Design review of an antibody Fv against a Phytohabitans rumicis gntR-type protein

The starting design was an antibody Fv set against a largely helical face of an HTH gntR-type domain-containing protein from Phytohabitans rumicis. All structures and binding outcomes here were computed, and none came from an assay.

Target: MITLGCRTEAPETPMPIPMGYREIAADLRTRIEGGEYKRGEPLPTYRELAALYSVGITTMQRAIRELMFEGLVVGRQGKHLYVTEDAAP

Starting design: VH: EVQLVESGGGLVQPGGSLRLSCAASGFTVSNDVMTWVRQAPGKGLEWVSYILTKGDRTYYADSVKGRFTISRDNSKNTLYLQMNSLRAEDTAVYYCARYIRRDDAIIMGVWGQGTLVTVSS VL: DIQMTQSPSSLSASVGDRVTITCQASQDIGVFLNWYQQKPGKAPKLLIYDASNLYTGVPSRFSGSGSGTDFTFTISSLQPEDIATYYCQQDFESPLTFGQGTKVEIK

A model of the two together, with the target as the first chain:
């Protein structure tokens, strides 16, 4: 018999090495292209995304700026980030 | 070496049109965000427009929206600014500039020397 | 739109003086503020990017600091060749905006 106690409470993920902004941009691009975030719909806030990727706010802002320059994401002044209406791979 | 050279400036009457060119050498324009910035005589710098890496998205200052069109021809490695319905307040030196990648930043690191546009009767 | 306000509009200082220019953004722009130098008749040159990073080939007497809304640009020891107008500029969001400029002269 194998019990749940044998797995011990190892973390679901080890403390990850922080992702660089290009790695974060690539991951988020894949999620957008995969439909996790729909065209014209809001993304999580900078703070929420920084928490998701376990990075500082500045690293997250750089990743998002990369996607903005690629035309996948737009920001509204001081507000939310959105997937562009014409985001196509 | 990387260079940007603007051309096409000159004297034009209000309501007229002019097309500026920015020829690039030492890099491929299709891989970078390209930008127009202008400076009226004795005044500060004003962003005009930029175009994204594939040319599928263009962005404009409110002061030129609907009158100016940024474009690029990747086969000629050249950036353009078509300026229509010109007004006296469009009088400026027009610079093209390139956003470049520097480590973990994208920065406006390469500038042309500018071309003068004068809109006057 | 994000407004960028520089202070002072002009200044005069002696060779060797420490020069400080400030720039305020109308909203939080993180570190996405750049500093440019422009000499008369010439194109602007990038000096500092992302608030505090020195661009390649820029002398170490130039520095920048700040984040959020308040930014500072410093020349630690003013040289004769530093006579120019200096601009801050945000590229956090479109439209890109510049401060009005600070003219630096040598007494």
């Amino acid at each position: 018999m194998i019990t749940l106690g044998c797995r011990t409470e190892a973390p679901e993920t080890p403390m990850p090495i922080p992702m660089g902004y290009r790695e974060i941009a690539a991951d988020l691009r894949t999620r957008i292209e995969g439909g996790e975030y729909k065209r014209g719909e809001p993304l999580p806030t900078y703070r929420e995304l920084a928490a998701l990727y376990s990075v500082g706010i500045t690293t997250m802002q750089r990743a998002i700026r990369e996607l903005m320059f690629e035309g996948l994401v737009v920001g509204r002044q001081g507000k939310h980030l959105y997937v562009t209406e014409d985001a196509a791979p | 070496e990387v260079q940007l050279v603007e051309s096409g400036g000159g004297l034009v009457q209000p309501g007229g049109s002019l097309r500026l060119s920015c020829a690039a050498s030492g890099f491929t324009v299709s891989n970078d965000v390209m930008t127009w910035v202008r400076q009226a005589p004795g005044k500060g710098l004003e962003w005009v427009s930029y175009i994204l890496t594939k040319g599928d998205r263009t962005y404009y200052a409110d002061s030129v929206k609907g009158r100016f069109t940024i474009s690029r021809d990747n086969s000629k490695n050249t950036l353009y600014l078509q300026m229509n319905s010109l007004r006296a307040e469009d009088t400026a030196v027009y610079y093209c500039a390139r956003y470049i990648r520097r480590d973990d930043a994208i920065i406006m690191g390469v500038w042309g020397q500018g071309t003068l546009v004068t809109v006057s009767s | 739109d994000i407004q960028m306000t520089q202070s002072p509009s002009s200044l005069s200082a002696s060779v060797g003086d420490r020069v400080t220019i400030t720039c305020q953004a109308s909203q939080d722009i993180g570190v996405f503020l750049n500093w440019y130098q422009q000499k008369p008749g010439k194109a602007p040159k990038l000096l500092i990017y992302d608030a505090s990073n020195l661009y390649t080939g820029v002398p170490s007497r130039f520095s920048g600091s700040g984040s959020g809304t308040d930014f500072t640009f410093t020349i630690s020891s003013l040289q004769p060749e530093d006579i120019a107008t200096y601009y801050c500029q945000q590229d956090f969001e479109s439209p890109l905006t510049f401060g009005q400029g600070t003219k630096v002269e040598i007494k």

H: and L: mark the binder's heavy and light chains, each numbered sequentially, and unprefixed residues belong to the target. H:V33, H:L52, H:Y99 and H:I106 gathered around F69. Along the same helix, H:R101 paired with E66, while H:D104, L:D50 and L:D91 supplied negative charge to R62 and R65. L:F32 lay across both arginines and Q61.

Trial 1 made H:R57K in CDR-H2, and once it was in the sequence, predicted affinity was higher. Lysine kept arginine's packing and backbone hydrogen bond at loop residue D86 and also reached G71, while H:K54 gained a salt bridge with E70. The smaller cation may have fitted these loops better. This variant became the parent sequence.

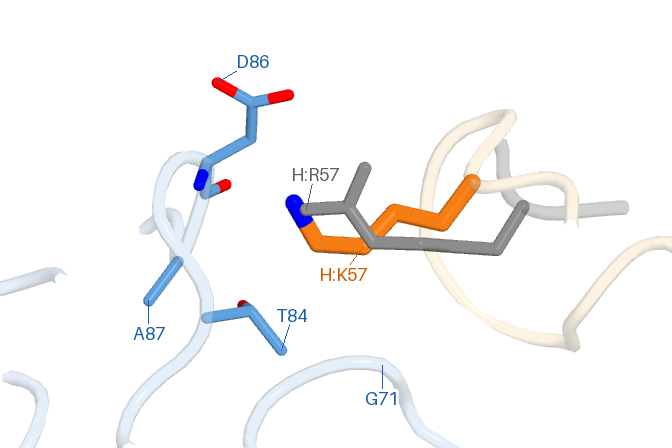
H:R57K near G71 and D86, with the old side chain gray, the new one orange and target residues blue. In every panel, a dashed line is a polar contact in that particular model; the text follows the consensus of the predictions, so the two can differ.

Trial 2 combined H:I106G in CDR-H3 with L:G30V in CDR-L1, and the computed consequence for complex formation was a large loss. H:I106 had rested on F69 and hydrogen-bonded through its backbone to R65, whereas L:G30 had only grazed Q61. The variant could not be placed reliably. Stripping hydrophobic cover from F69 was a plausible cause, though neither mutation was tested alone.

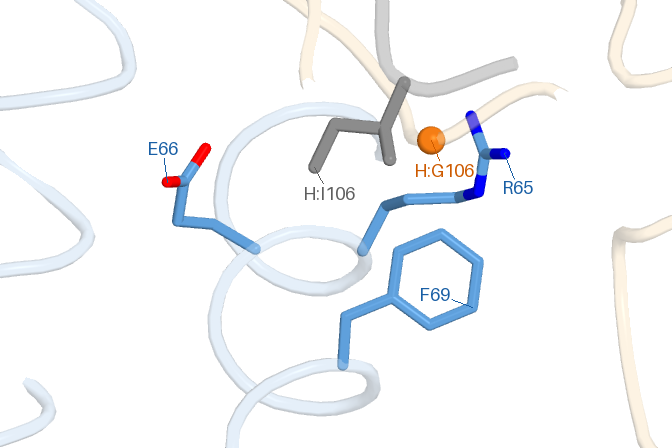
H:I106G laid onto the parent's pose, with R65, E66 and F69.

Trial 3 carried H:T53K, H:D104L and L:F32Y, and the predicted verdict was a severely impaired binder. In the parent, H:T53 had hydrogen-bonded to the F69 backbone, H:D104 had leaned on Y21, and L:F32 had covered Q61, R62 and R65. No dependable complex emerged to show which change mattered.

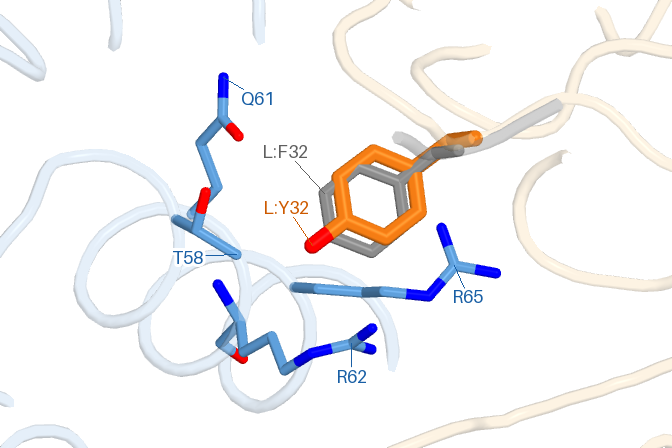
L:F32Y beside Q61, R62 and R65.

Trial 4 introduced H:K54T in CDR-H2 and L:D28N in CDR-L1, which in silico lowered affinity. The lysine had formed a salt bridge with E70 despite the nearby positive charge of R29, and the short, neutral threonine hardly reached E70. Neither residue at L:28 made steady contact, so the lost charge pair seemed the likelier cause.

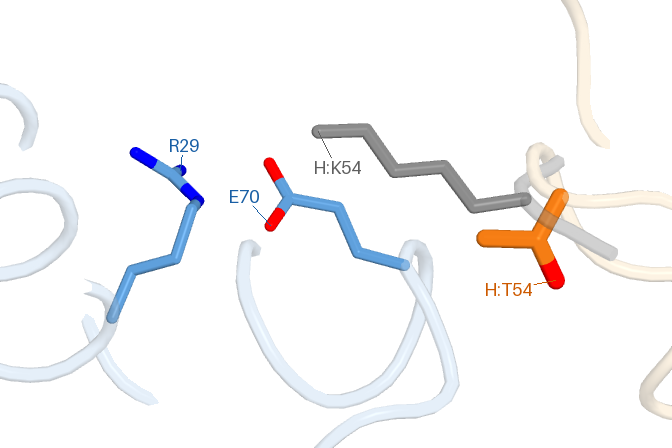
H:K54T with R29 and E70.

After H:Y50R and L:D50K in trial 5, the binder was expected to bind far more loosely. H:Y50 had touched F69, and L:D50 in CDR-L2 had paired with R62. The new arrangement was uncertain, but placing positive charges beside a hydrophobic patch and an arginine could have been costly at both sites.

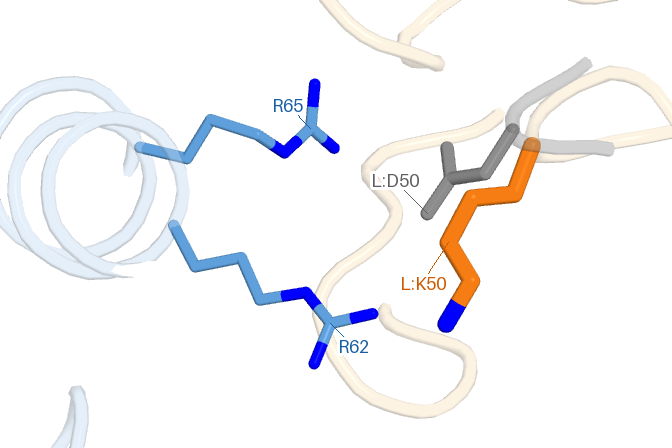
L:D50K with R62 and R65.

Once trial 6 put H:R101Y and L:F92V in the sequence, predicted affinity was much lower. No reliable binding geometry was found. Tyrosine could not reproduce the salt bridge from H:R101 to E66, and valine offered less surface than the ring that had met Y46 and Q61, so either might have contributed.

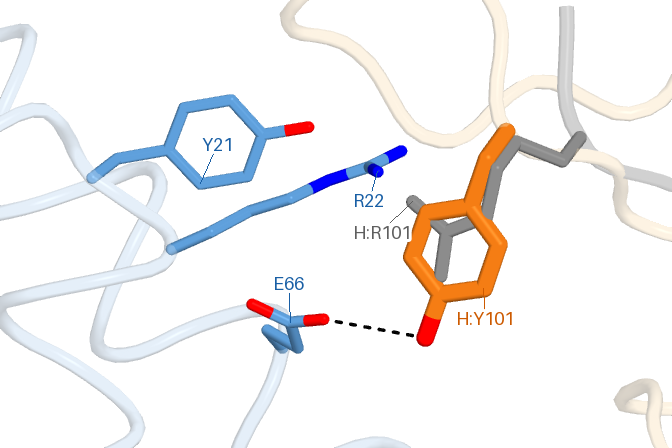
H:R101Y near Y21, R22 and E66.

Trial 7 paired H:L52M with H:D103V, and the modelled effect on complex formation was a large loss. H:L52 had pressed against F69, while H:D103 had merely brushed R22. Branched leucine may have suited the ring better than flexible methionine, or aspartate may have supported CDR-H3, but there was no trustworthy structure to check.

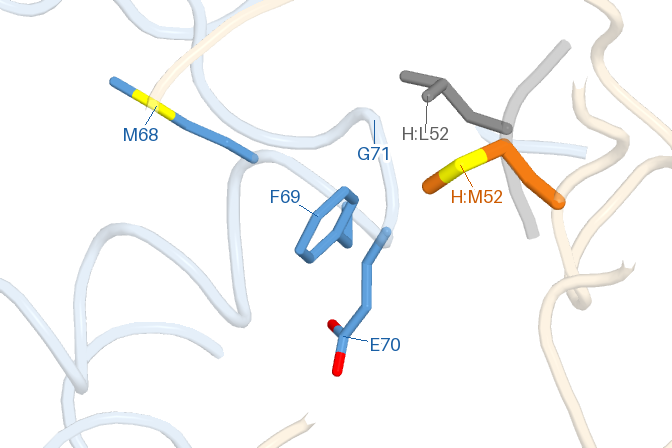
H:L52M beside M68, F69 and E70.

For the H:K54R and L:F32Q variant of trial 8, the computed verdict was a much poorer binder. Its position on the target was unresolved. Arginine preserved the charge that had paired with E70, but glutamine removed the flat surface covering Q61, R62 and R65. That made the lost ring the stronger suspect, though an unproven one.

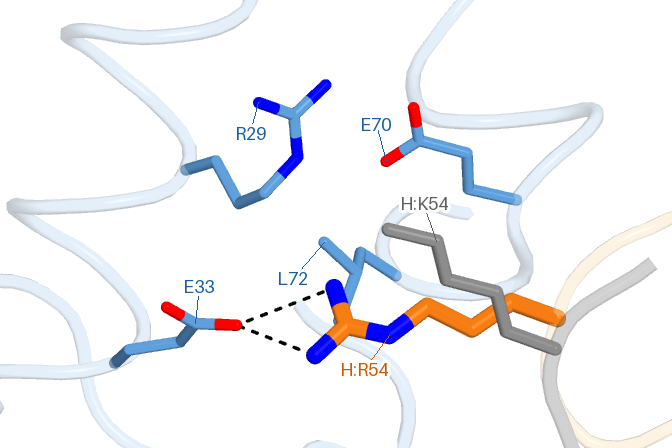
H:K54R with R29, E33 and E70.

Trial 9 made H:L52Q, H:T53K and L:F92L, and in silico affinity fell. H:Q52 traded packing on F69 for a hydrogen bond to the M68 backbone, H:K53 lost hold of the F69 backbone, and L:L92 kept Q61 but left Y46. The H:K54 salt bridge and the H:K57 hydrogen bond to D86 also disappeared, suggesting that CDR-H2 had loosened as a whole.

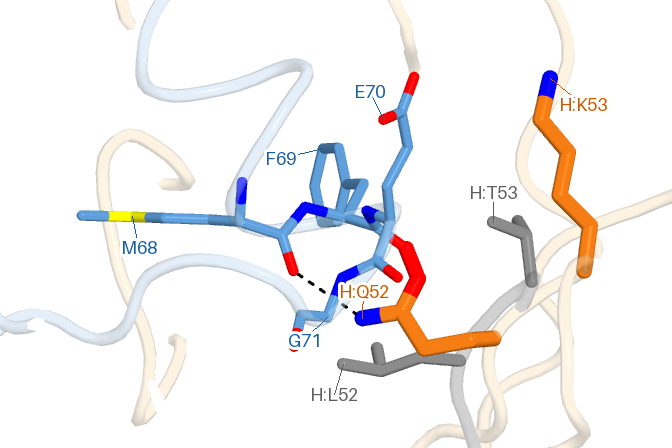
H:L52Q and H:T53K alongside M68, F69 and E70.

After L:L96Y in CDR-L3, the sole mutation of trial 10, binding was predicted to be far looser. The leucine had made no lasting target contact and the variant had no dependable placement, so the contacts did not explain the result.

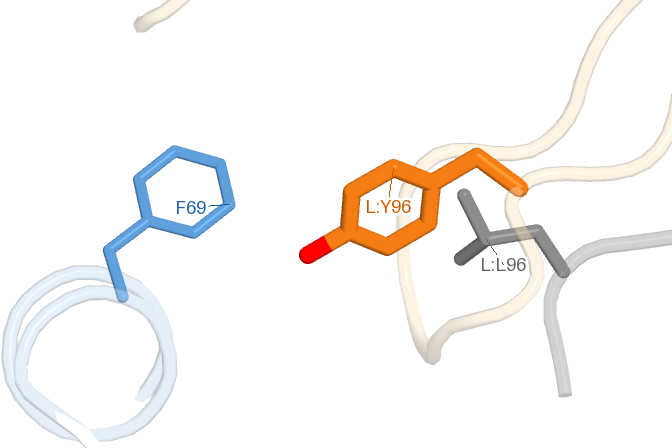
L:L96Y near F69.

With H:Y99F in the sequence in trial 11, predicted affinity was lower. This CDR-H3 ring still met F69 without its hydroxyl, and L:Q27 gained a hydrogen bond to the G78 backbone. However, H:T53 lost its hydrogen bonds to the F69 backbone, so a small shift in seating may have been the cost in this parent.

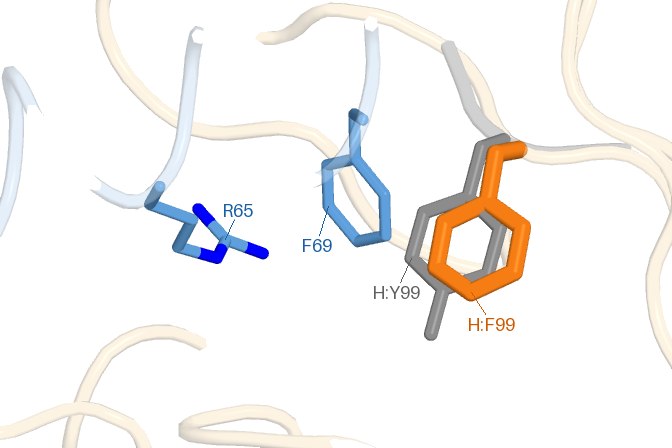
H:Y99F with R65 and F69.

Trial 12 combined H:Y99E, H:R101W and L:S94G, and the computed consequence was a large loss of binding. No credible complex was obtained. An acid replaced the ring against F69, and tryptophan removed the charge paired with E66, both plausible liabilities. L:S94 had made no steady contact, although glycine might have slackened its loop.

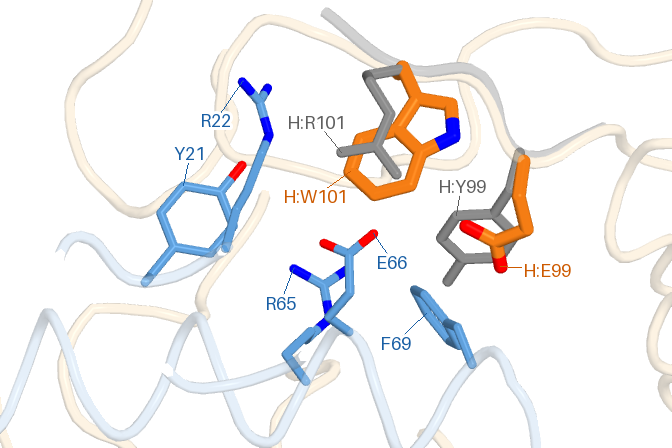
H:R101W and H:Y99E laid onto the parent's pose, with R22, E66 and F69.

Trial 13 carried H:T53S, H:Y99F and H:D104S, and the predicted verdict was a greatly weakened binder. The original residues had engaged the F69 backbone, F69 itself and Y21, respectively. Trimming all three may have removed too much support, but the variant's placement was too uncertain to tell.

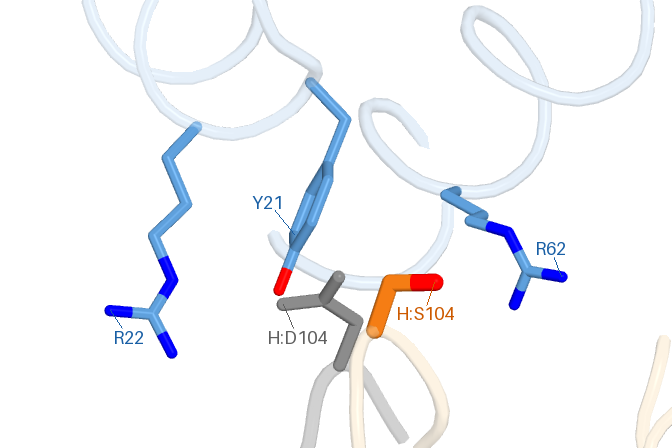
H:D104S near Y21, R22 and R62.

Trial 14 changed CDR-L3 with L:F92L, L:E93Q and L:S94P, which in silico raised affinity. L:L92 kept Q61 and gave up Y46. L:E93 had contacted R76 and the backbones of Q77 and G78, whereas neutral L:Q93 lay against M68. L:P94 made no steady contact but may have stiffened the loop. The gain came despite loss of the H:T53 hydrogen bonds and of H:K54 packing on E70, and no single mutation could be credited. All three joined H:R57K in the parent sequence.

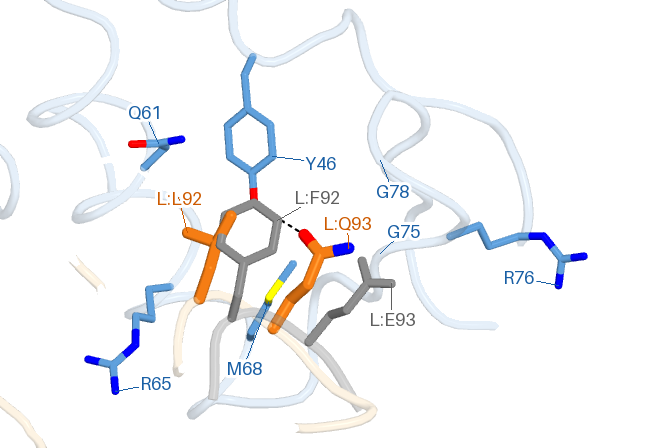
L:E93Q and L:F92L with Y46, Q61, M68 and R76.

After H:Y99W and L:F32Q in trial 15, the binder was expected to bind more loosely than the new parent. Tryptophan still met F69, but L:Q32 retained only Q61, leaving R62 and R65. H:D104 lost its hydrogen bonds to Y21 and R62, and L:Q93 left M68. The H:T53 bonds and H:K54 packing returned, apparently without making up for the weaker grip around the arginines.

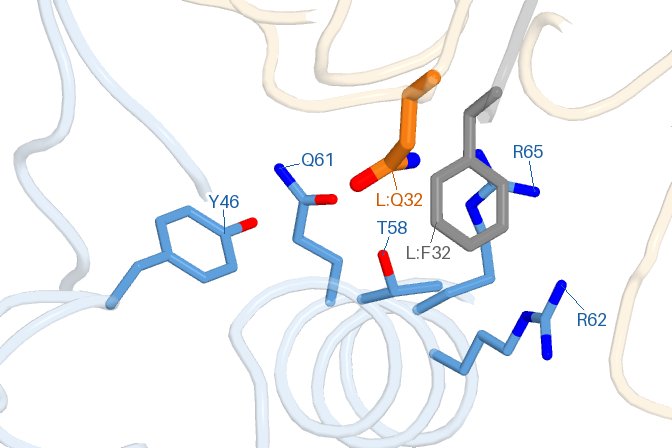
L:F32Q beside Q61, R62 and R65.

Once trial 16 put H:Y99F and L:L96Y in the sequence, predicted affinity was higher. H:F99 stayed against F69, L:Y96 newly grazed it, and H:Y50 lost contact with it, modest changes that did not explain the gain. Each mutation had fared worse alone in the earlier parent. They may have accommodated each other, or the altered CDR-L3 may have made room for them. Both were kept.

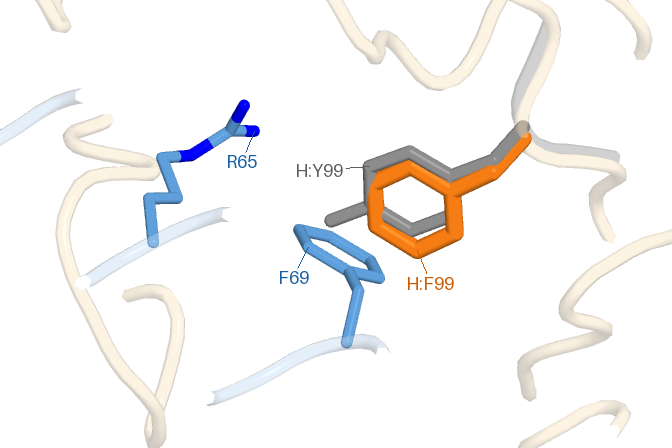
H:Y99F shown with R65 and F69.

The best design came from trial 16 and carried H:R57K, H:Y99F, L:F92L, L:E93Q, L:S94P and L:L96Y. It was predicted to bind far better than the start, with a confidently modelled interface.

Final design: VH: EVQLVESGGGLVQPGGSLRLSCAASGFTVSNDVMTWVRQAPGKGLEWVSYILTKGDKTYYADSVKGRFTISRDNSKNTLYLQMNSLRAEDTAVYYCARFIRRDDAIIMGVWGQGTLVTVSS VL: DIQMTQSPSSLSASVGDRVTITCQASQDIGVFLNWYQQKPGKAPKLLIYDASNLYTGVPSRFSGSGSGTDFTFTISSLQPEDIATYYCQQDLQPPYTFGQGTKVEIK

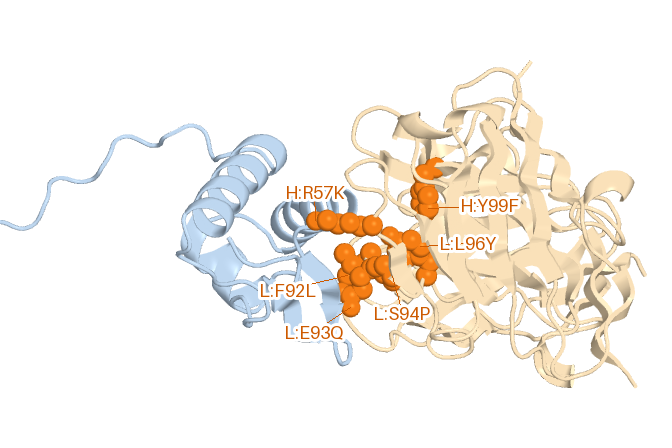
The whole final complex, with the target pale blue, the binder pale orange and side chains that differ from the start as orange spheres.

Overall, the predictions favored a hydrophobic enclosure for F69, built from H:V33, H:L52, H:I106 and an aromatic ring at H:99. Along the same helix they favored complementary charges, with H:R101 at E66, L:D50 at R62 and L:D91 at R65, together with phenylalanine at L:32 across the arginines and H:D104 hydrogen-bonding to Y21 and R62. Support for these positions came mostly from contacts and combined mutations. At the edges, they favored lysine over arginine at H:57, retaining lysine at H:54, and leucine, glutamine and proline as a set at L:92 to L:94.

The predictions disfavored variants that put charge or glycine into the F69 enclosure, removed or reversed the charge pairs, or replaced L:F32. H:F99 and L:Y96 were favored only together and with the revised CDR-L3, so neither could be assumed to help in another background.